Fv variants against a DUF4911 domain-containing protein: what each replacement does at the interface

The target is a DUF4911 domain-containing protein from Candidatus Binataceae, and the sequence here may be only one domain of it. The binder is an antibody Fv. Everything below, structures and outcomes alike, is a structure prediction model's reading of the interface; none of it was measured at the bench.

Target: MDMKSNDRHDDPAASASAGPAIKSVLFWIEPRKMTLFKAIIESYDNLATLRTEDPIHHRLRLYYGIESEADVMDLLDRIAAEFLLRRLE

Starting Fv, heavy and light chains: VH: QVQLVQSGSEVKKPGASVKVSCKASGYNFTRKGISWVRQAPGQGLEWMGWISFNDGDTKYGNNLQGRVTVTTDTSTATAYMEVRSLTSDDTAVYYCARALSRFSPSHIDVWGQGTLVTVSS VL: DVVMTQSPLSLPVTLGQPASISCRSSQSLLREIGSTNLNWFQQRPGQSPRRLIYKVSNRDSGVPDRFSGSGSGTTFTLKISRVEAEDVGIYYCMQGTDNSLTFGQGTKVEIK

Predicted structure:
């Protein structure tokens, strides 16, 4: 049970009624942009963890804690055009 | 629990400056920001500006014509907003609100209790 | 800048009846990656604003389920299915971008 009220987003208690503490977003990336994209994501302290979901089809998944969701989405939207990102889910 | 506690009310004369503080607690403020919003008596909400605790980046609303400065003191988890060259039109309740993004003012959730600033001669 | 326009600005309602508030943006609020950042705040008399709804339709913690949000693009709605006495106050929609926040004018809800 995690909410937006206190602690992260909600509760110090074990009971959860909020969404998951960790979220992810799946997207396609222009293959030639992948190395720079990874470097940018990894340059930010405590932002997110990037994993290759499907290397053949250039699908990446970015995992982030719910408290970082605003950061992650704002960053991705800001660079989406330059990196040709396409959200898949 | 997330709290934003603001400094007390102030009475100012036209031409003076006012500086309002907003102390953050109950969360990791170093990767978040603070937006400032004011509300004149009987009026709506007006965004004034934003600052990131992460790197000190700022954005300002257009309507204050450079009279507003927002700053932070990371060692005390405190944000400040200063309005210069006050007029009676600046009489309002000034709010701070937690900005969820270190990169932009785009998201807010929790508000401080408000600080009434009265400007009268 | 994005302009947010609320209607109505004054909304007298009968207790137990539904209420509906509209918010329109001058530009689409759709994002390439993230969800639409359209929020609703409630300000009870004499209090600070409180977030009710974020990302168009998600209720904040502790918000009663009689409140719901909907919409897409440029048109958004806050509904109260059965108005209670404690719902009196002013309601604001808000959108945020990477450069600014913009509020609607506010809708004053009162019991008639």
């Amino acid at each position: 049970m995690d909410m937006k009220s206190n602690d992260r987003h909600d509760d110090p208690a074990a009971s959860a009624s909020a969404g998951p503490a960790i979220k992810s977003v799946l997207f396609w990336i222009e293959p030639r942009k992948m190395t720079l994209f990874k470097a940018i994501i990894e340059s930010y302290d405590n932002l997110a963890t990037l994993r290759t979901e499907d290397p053949i089809h250039h699908r990446l998944r970015l995992y982030y804690g719910i408290e970082s969701e605003a950061d992650v989405m704002d960053l991705l939207d800001r660079i989406a055009a330059e990196f040709l990102l396409r959200r898949l889910e | 629990q997330v709290q934003l506690v603001q400094s007390g009310s102030e009475v100012k004369k036209p031409g003076a400056s006012v500086k309002v503080s907003c102390k953050a607690s109950g969360y990791n403020f170093t990767r978040k920001g603070i937006s400032w919003v004011r509300q004149a008596p009987g009026q709506g909400l007006e965004w004034m500006g934003w600052i990131s605790f992460n790197d000190g980046d700022t954005k300002y609303g257009n309507n204050l014509q450079g009279r507003v400065t927002v700053t932070t003191d990371t060692s005390t988890a405190t944000a400040y907003m200063e309005v210069r060259s006050l007029t009676s039109d600046d009489t309002a309740v000034y709010y701070c609100a937690r900005a969820l993004s270190r990169f932009s003012p785009s998201h807010i959730d929790v508000w401080g209790q408000g600080t009434l600033v009265t400007v009268s001669s | 800048d994005v302009v947010m326009t609320q209607s109505p600005l004054s909304l007298p309602v009968t207790l137990g009846q539904p209420a509906s508030i509209s918010c329109r943006s001058s530009q689409s609020l759709l994002r390439e990656i993230g969800s639409t950042n359209l929020n609703w705040f409630q300000q009870r008399p004499g209090q600070s604003p409180r977030r009710l709804i974020y990302k168009v339709s998600n209720r904040d913690s502790g918000v009663p389920d009689r409140f719901s949000g909907s919409g897409s693009g440029t048109t958004f709605t806050l509904k109260i299915s059965r108005v209670e006495a404690e719902d009196v106050g002013i309601y604001y929609c808000m959108q945020g971008t990477d450069n600014s926040l913009t509020f609607g004018q506010g809708t004053k809800v009162e019991i008639k």

Residue numbers simply count along each chain. The starting Fv sits on a helical stretch of the target that mixes acids (D71, D74, D77) with small or greasy residues (A70, L75, L76, A80). Loop residues Y44, D45, N46 and R87 lie alongside. Heavy-chain CDR-H3 covers the A70 to L75 side, and light-chain CDR-L1 covers L76, D77 and R87. Each variant is compared with the parent sequence, meaning the best design so far.

1. Heavy-chain D109→E / light-chain R31→K / light-chain D60→L. This variant is expected to be a weaker binder, so the parent sequence stays. Light-chain R31, in CDR-L1, forms salt bridges with target D74 and D77; K31 keeps only the one with D77. E109, in CDR-H3, comes near target D10, a like charge, where D109 had no steady contact. Position 60 touches nothing before or after. The binding pose also shifts, and light-chain E32 loses its backbone H-bond to D77. The lost salt bridge may contribute, but the three replacements can't be separated.

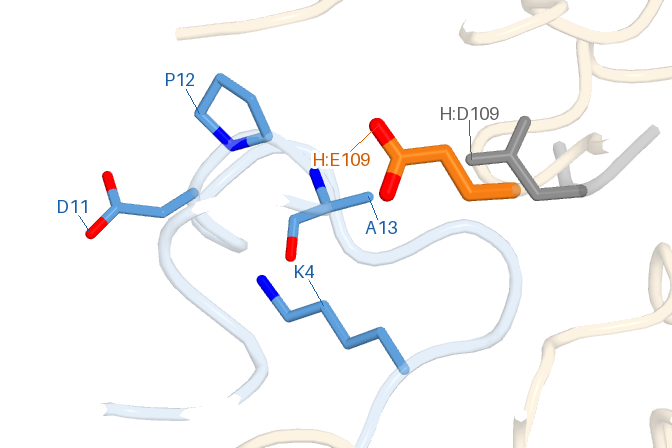
Heavy-chain D109→E, with the old side chain gray, the new one orange and target residues K4, D11, P12 and A13 blue. The close-ups each come from a single predicted structure, whose polar contacts are dashed; the text counts only contacts that most of the models share.

2. Light-chain D60→P. In silico it performs about the same as the parent sequence, which is kept. This residue has no steady contact with the target as aspartate or as proline, and no other contact changes. A neutral result is what one would expect from a position away from the interface.

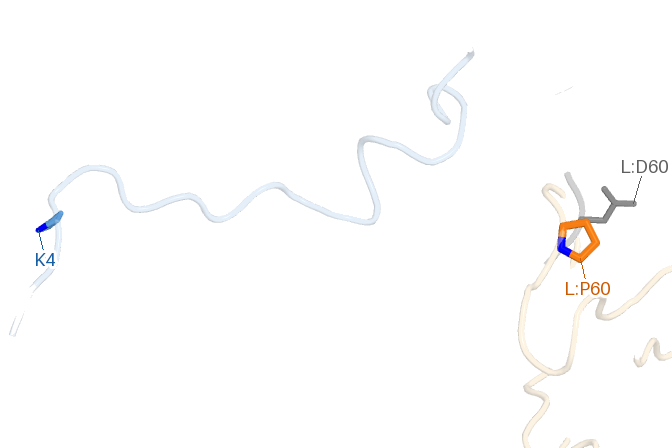
Light-chain D60→P, with target residue K4.

3. Light-chain G34→H. The replacement is predicted to diminish binding and isn't carried forward. G34, in CDR-L1, makes a backbone H-bond to target D77. H34 instead lays its ring against M73 and D77, but the pose shifts and the backbone H-bonds from E32, I33 and position 34 to D77 all disappear. A plausible reason is bulk: glycine has no side chain, and histidine needs room that this tight spot may not have.

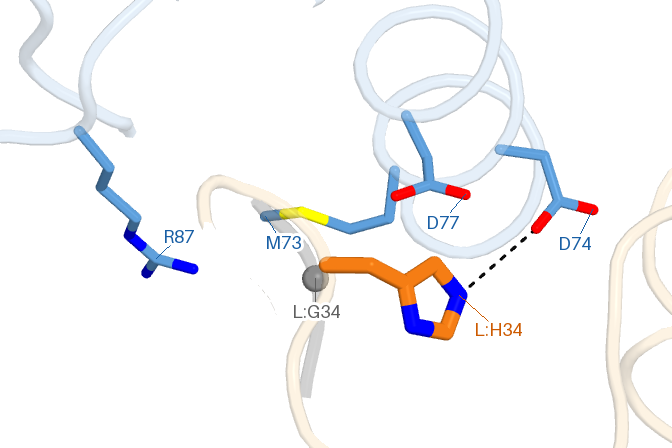
Light-chain G34→H, with target residues M73, D74, D77 and R87.

4. Light-chain E32→S. Predicted binding is about level with the parent sequence, which remains in place. E32 offers D77 a backbone H-bond; S32 keeps it and adds one from its side chain. Against that, neighbors I33 and G34 lose their backbone H-bonds to D77. The gain and the losses may roughly cancel.

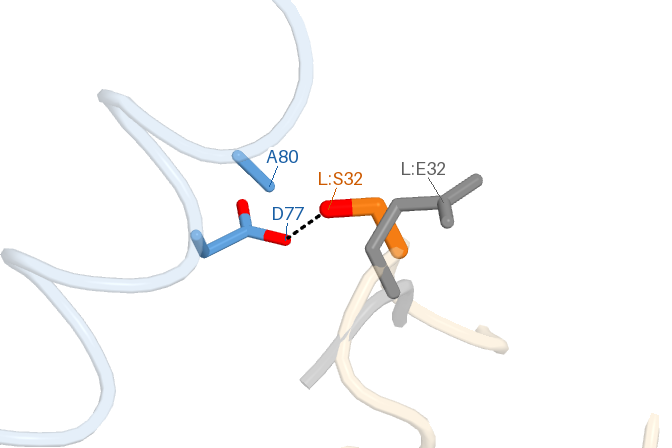
Light-chain E32→S, with target residues D77 and A80.

5. Heavy-chain R98→K / heavy-chain S101→T / light-chain I33→T. The variant underperforms the parent sequence in silico and is dropped. I33 touches L76, D77, A80 and R87 on the target. T33 keeps L76 and D77, and adds a side-chain H-bond to D77, but no longer touches A80 or R87. In CDR-H3, T101 keeps its H-bond to D74 and loses the one to D71, while H107 loses its contacts with A70 and D74. R98 touches nothing in either form. Threonine's smaller greasy surface at light-chain 33 may be part of the cause, though the pose shifts too and the edits came together.

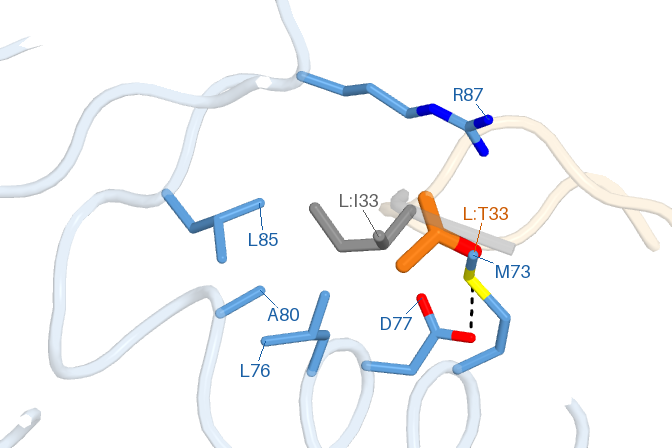
Light-chain I33→T, with target residues M73, L76, D77, A80, L85 and R87.

6. Light-chain S35→G. This one is expected to be a stronger binder, and G35 joins the parent sequence. Neither serine nor glycine touches the target here. What changes is next door: light-chain E32 now rests against target R86, and its side chain H-bonds to the backbone of R87. Glycine is more flexible than serine, so it may let CDR-L1 settle differently, but that is an inference from an indirect effect.

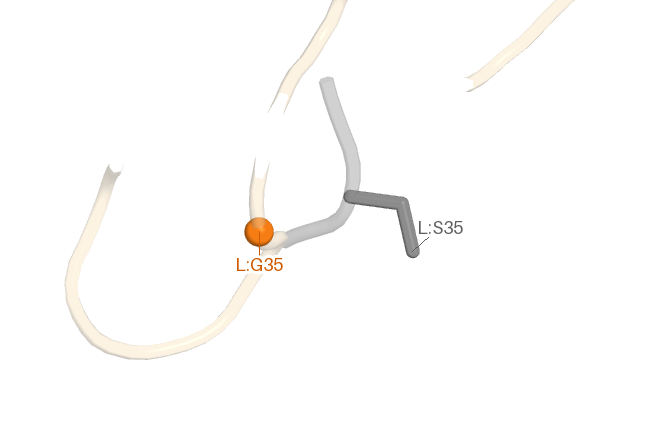
Light-chain S35→G, with no target residue close enough to be drawn.

7. Heavy-chain F103→W / heavy-chain S104→Y / light-chain I33→V. Predicted binding drops by a large margin, and the parent sequence stands. In the parent, F103 sits against Y44, D71 and L75, S104 H-bonds to D74, and I33 covers L76, D77 and R87. For the variant, the model never settles on a trustworthy placement, so there are no new contacts to interpret. Two of the three replacements add bulk to CDR-H3, which may be hard to accommodate, but nothing here shows which one does the harm.

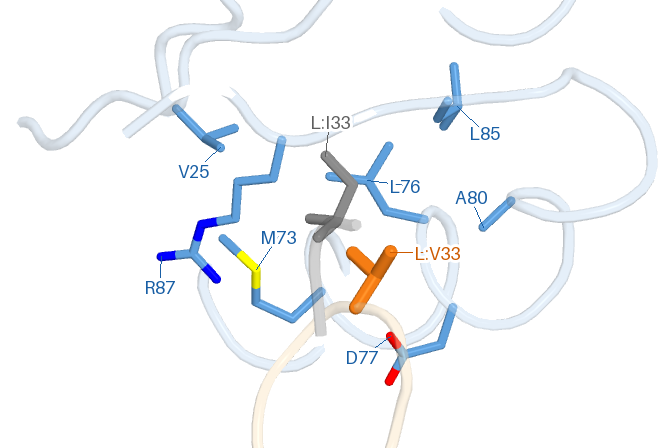
Light-chain I33→V, with target residues V25, M73, L76, D77, A80, L85 and R87.

8. Heavy-chain H107→R. It comes out about even with the parent sequence, so H107 is retained for now. H107 lies on A70 and H-bonds to D74. R107 still covers A70 and forms a salt bridge with D74, a sensible pairing of positive with negative. Elsewhere, heavy-chain R31 loses its salt bridge with D45, which may offset the gain.

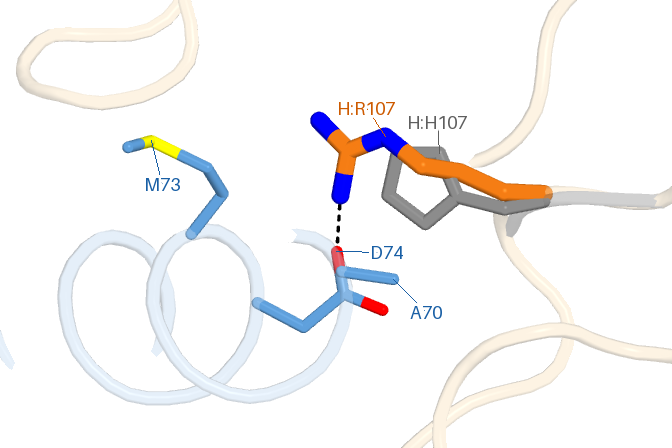
Heavy-chain H107→R, with target residues A70, M73 and D74.

9. Heavy-chain K32→S / heavy-chain S101→I / heavy-chain F103→W. In silico, this variant falls far below the parent sequence and is rejected. K32, in CDR-H1, H-bonds to the backbone of target E67; S32 reaches nothing. S101 H-bonds to D71 and D74, whereas I101 only touches A70 and D74. W103 keeps all of F103's packing partners and gains an H-bond to D74, so its own contacts don't look poor. One likely contributor is isoleucine, whose side chain cannot H-bond to the acids, but the three effects remain tangled.

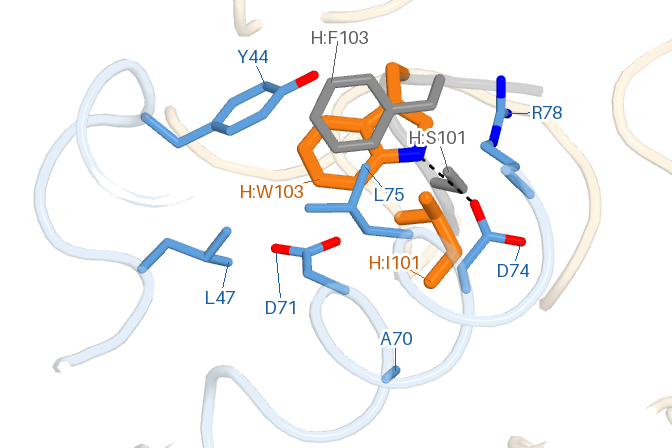
Heavy-chain F103→W and S101→I, with target residues Y44, L47, A70, D71, D74, L75 and R78.

10. Heavy-chain N28→T / light-chain E32→F / light-chain I33→T. A far weaker binder is expected, and the parent sequence is unchanged. F32 gains contact with A80, L85 and R87 while keeping R86, but gives up the side-chain H-bond E32 made to the backbone of R87. T33 still touches L76 and D77, adds M73, and loses its packing on R87. Position 28 has no contact in either form. These modest exchanges don't explain so large a fall.

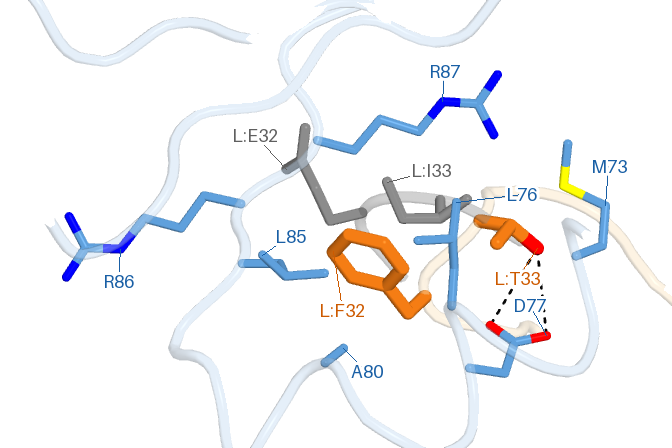
Light-chain I33→T and E32→F, with target residues M73, L76, D77, A80, L85, R86 and R87.

11. Heavy-chain R102→K / heavy-chain S104→D / light-chain E32→D. Binding is predicted to be greatly diminished, and none of the three is kept. R102 has a salt bridge and a backbone H-bond to target D71; K102 makes only marginal contact with D45 and D71. S104 H-bonds to D74, while D104 places a second negative charge beside it. D32 likewise sits near D77 and loses E32's link to the backbone of R87. Charge repulsion against this acidic helix is a reasonable suspect, alongside the lost R102 contacts and a shifted pose.

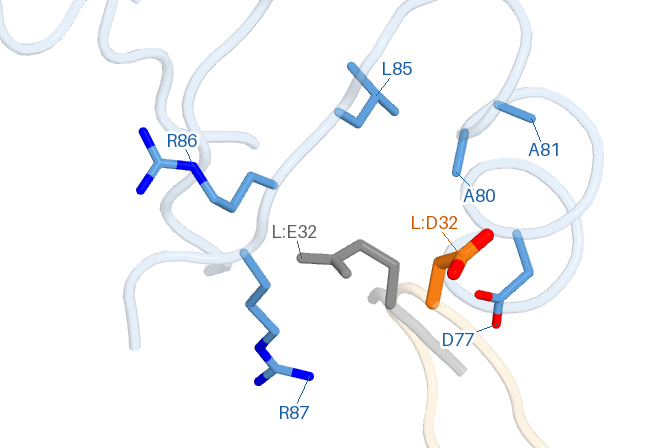
Light-chain E32→D, with target residues D77, A80, A81, L85, R86 and R87.

12. Heavy-chain H107→R / light-chain I33→F / light-chain G34→S. The combination is predicted to boost binding, and all three replacements enter the parent sequence. F33 keeps I33's contacts and extends to V25, F27, A80 and L85. S34 preserves the backbone H-bond to D77 and adds a side-chain one. R107 again pairs with D74, as it did alone without a net gain. Phenylalanine's larger greasy surface suits the nonpolar residues it now reaches, though this variant doesn't divide the credit.

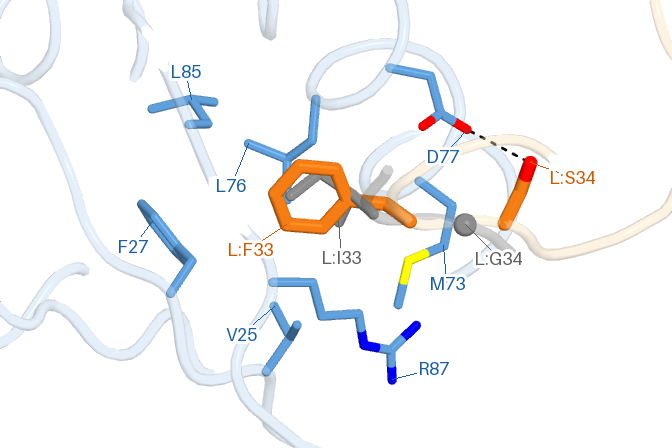
Light-chain I33→F and G34→S, with target residues V25, F27, M73, L76, D77, L85 and R87.

13. Light-chain F33→T. Alone, this replacement makes the variant far weaker in prediction, so F33 stays. T33 touches only L76, A80 and L85, losing V25, F27, D77 and R87 along with the backbone H-bond to D77. Light-chain R31 regains its salt bridge with D77, yet that doesn't rescue the variant. The likely reason is the loss of a large aromatic side chain from a mostly greasy patch.

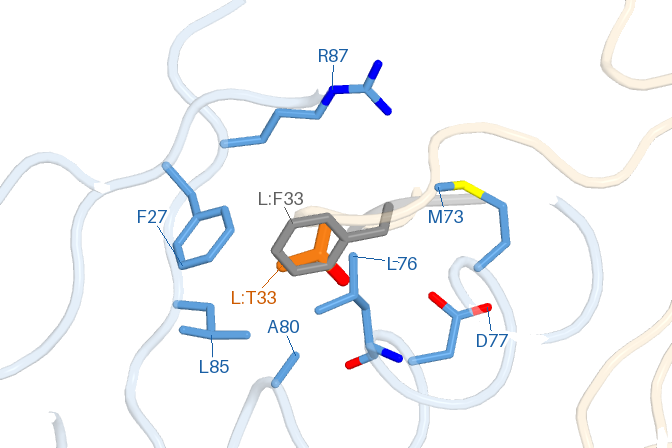
Light-chain F33→T, with target residues F27, M73, L76, D77, A80, L85 and R87.

14. Heavy-chain L100→N / light-chain S100→T / light-chain L101→V. It outperforms the parent sequence in silico, and all three replacements are adopted. None of the new residues has a steady target contact; L100 had only grazed A70 and D71. Nearby, heavy-chain R102 gains L47, and S104 and R107 now rest against D74, while S104 and S106 lose H-bonds to it. The contacts don't clearly explain the gain or say which replacement matters.

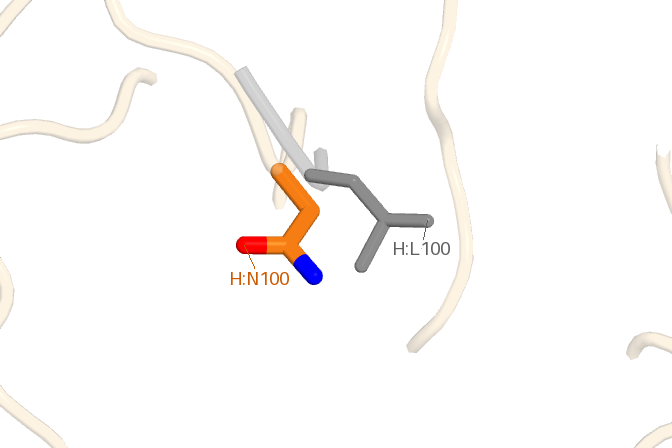
Heavy-chain L100→N, with no target residue close enough to be drawn.

15. Heavy-chain S104→T / light-chain R31→K / light-chain F33→T. The variant is predicted to bind far more weakly, leaving the parent sequence as it was. T104 touches D74 and adds an H-bond, and K31 rests on D77 just as R31 did. T33, however, keeps L76 and loses V25, F27 and L85, and the pose shifts. Losing the aromatic ring is the likeliest cause, since F33→T was also harmful alone.

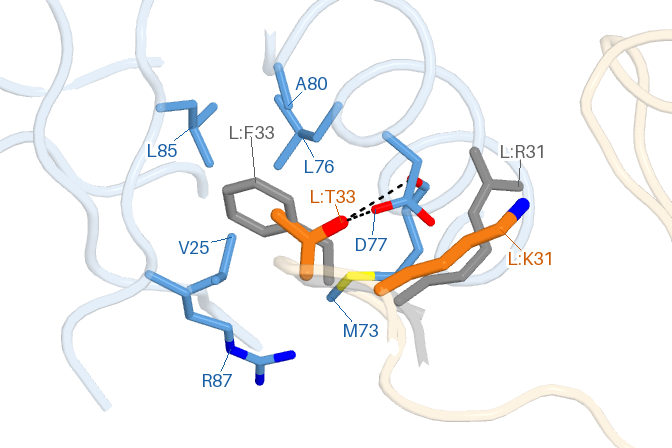
Light-chain F33→T and R31→K, with target residues V25, M73, L76, D77, A80, L85 and R87.

The best design overall is therefore the variant from paragraph 14, carrying S35→G, H107→R, I33→F, G34→S, L100→N, S100→T and L101→V. It is predicted to bind far better than the starting Fv.

Final Fv, heavy and light chains: VH: QVQLVQSGSEVKKPGASVKVSCKASGYNFTRKGISWVRQAPGQGLEWMGWISFNDGDTKYGNNLQGRVTVTTDTSTATAYMEVRSLTSDDTAVYYCARANSRFSPSRIDVWGQGTLVTVSS VL: DVVMTQSPLSLPVTLGQPASISCRSSQSLLREFSGTNLNWFQQRPGQSPRRLIYKVSNRDSGVPDRFSGSGSGTTFTLKISRVEAEDVGIYYCMQGTDNTVTFGQGTKVEIK

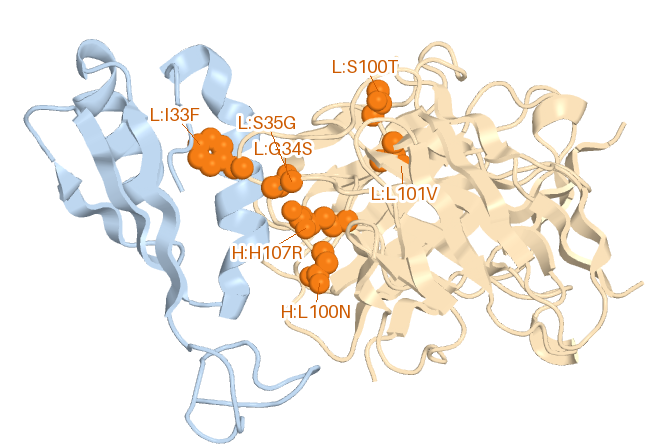
The whole final complex, with the target pale blue, the binder pale orange and the side chains that differ from the start shown as orange spheres.

What does this target want from a binder? The predictions most clearly favor a large aromatic at light-chain 33, set among V25, F27, L76 and L85; threonine there fails even as a lone replacement. Next to it, position 34 wants to stay small: histidine hurts, while serine is accepted within a winning combination. Light-chain 32 tolerates serine, but phenylalanine and aspartate appear only in losing combinations.

On the heavy chain, the acids D71 and D74 suit positive or H-bonding side chains. R102 is worth keeping for D71, and R107 fits D74, though it is neutral alone. Small, polar S101 and S104 and aromatic F103 are the safer choices, since every replacement tried there sat in a losing group; none was tested alone. Avoid adding negative charge near the acidic helix. Finally, don't ignore residues that never touch the target: light-chain S35→G alone is predicted to help, perhaps by reshaping its loop.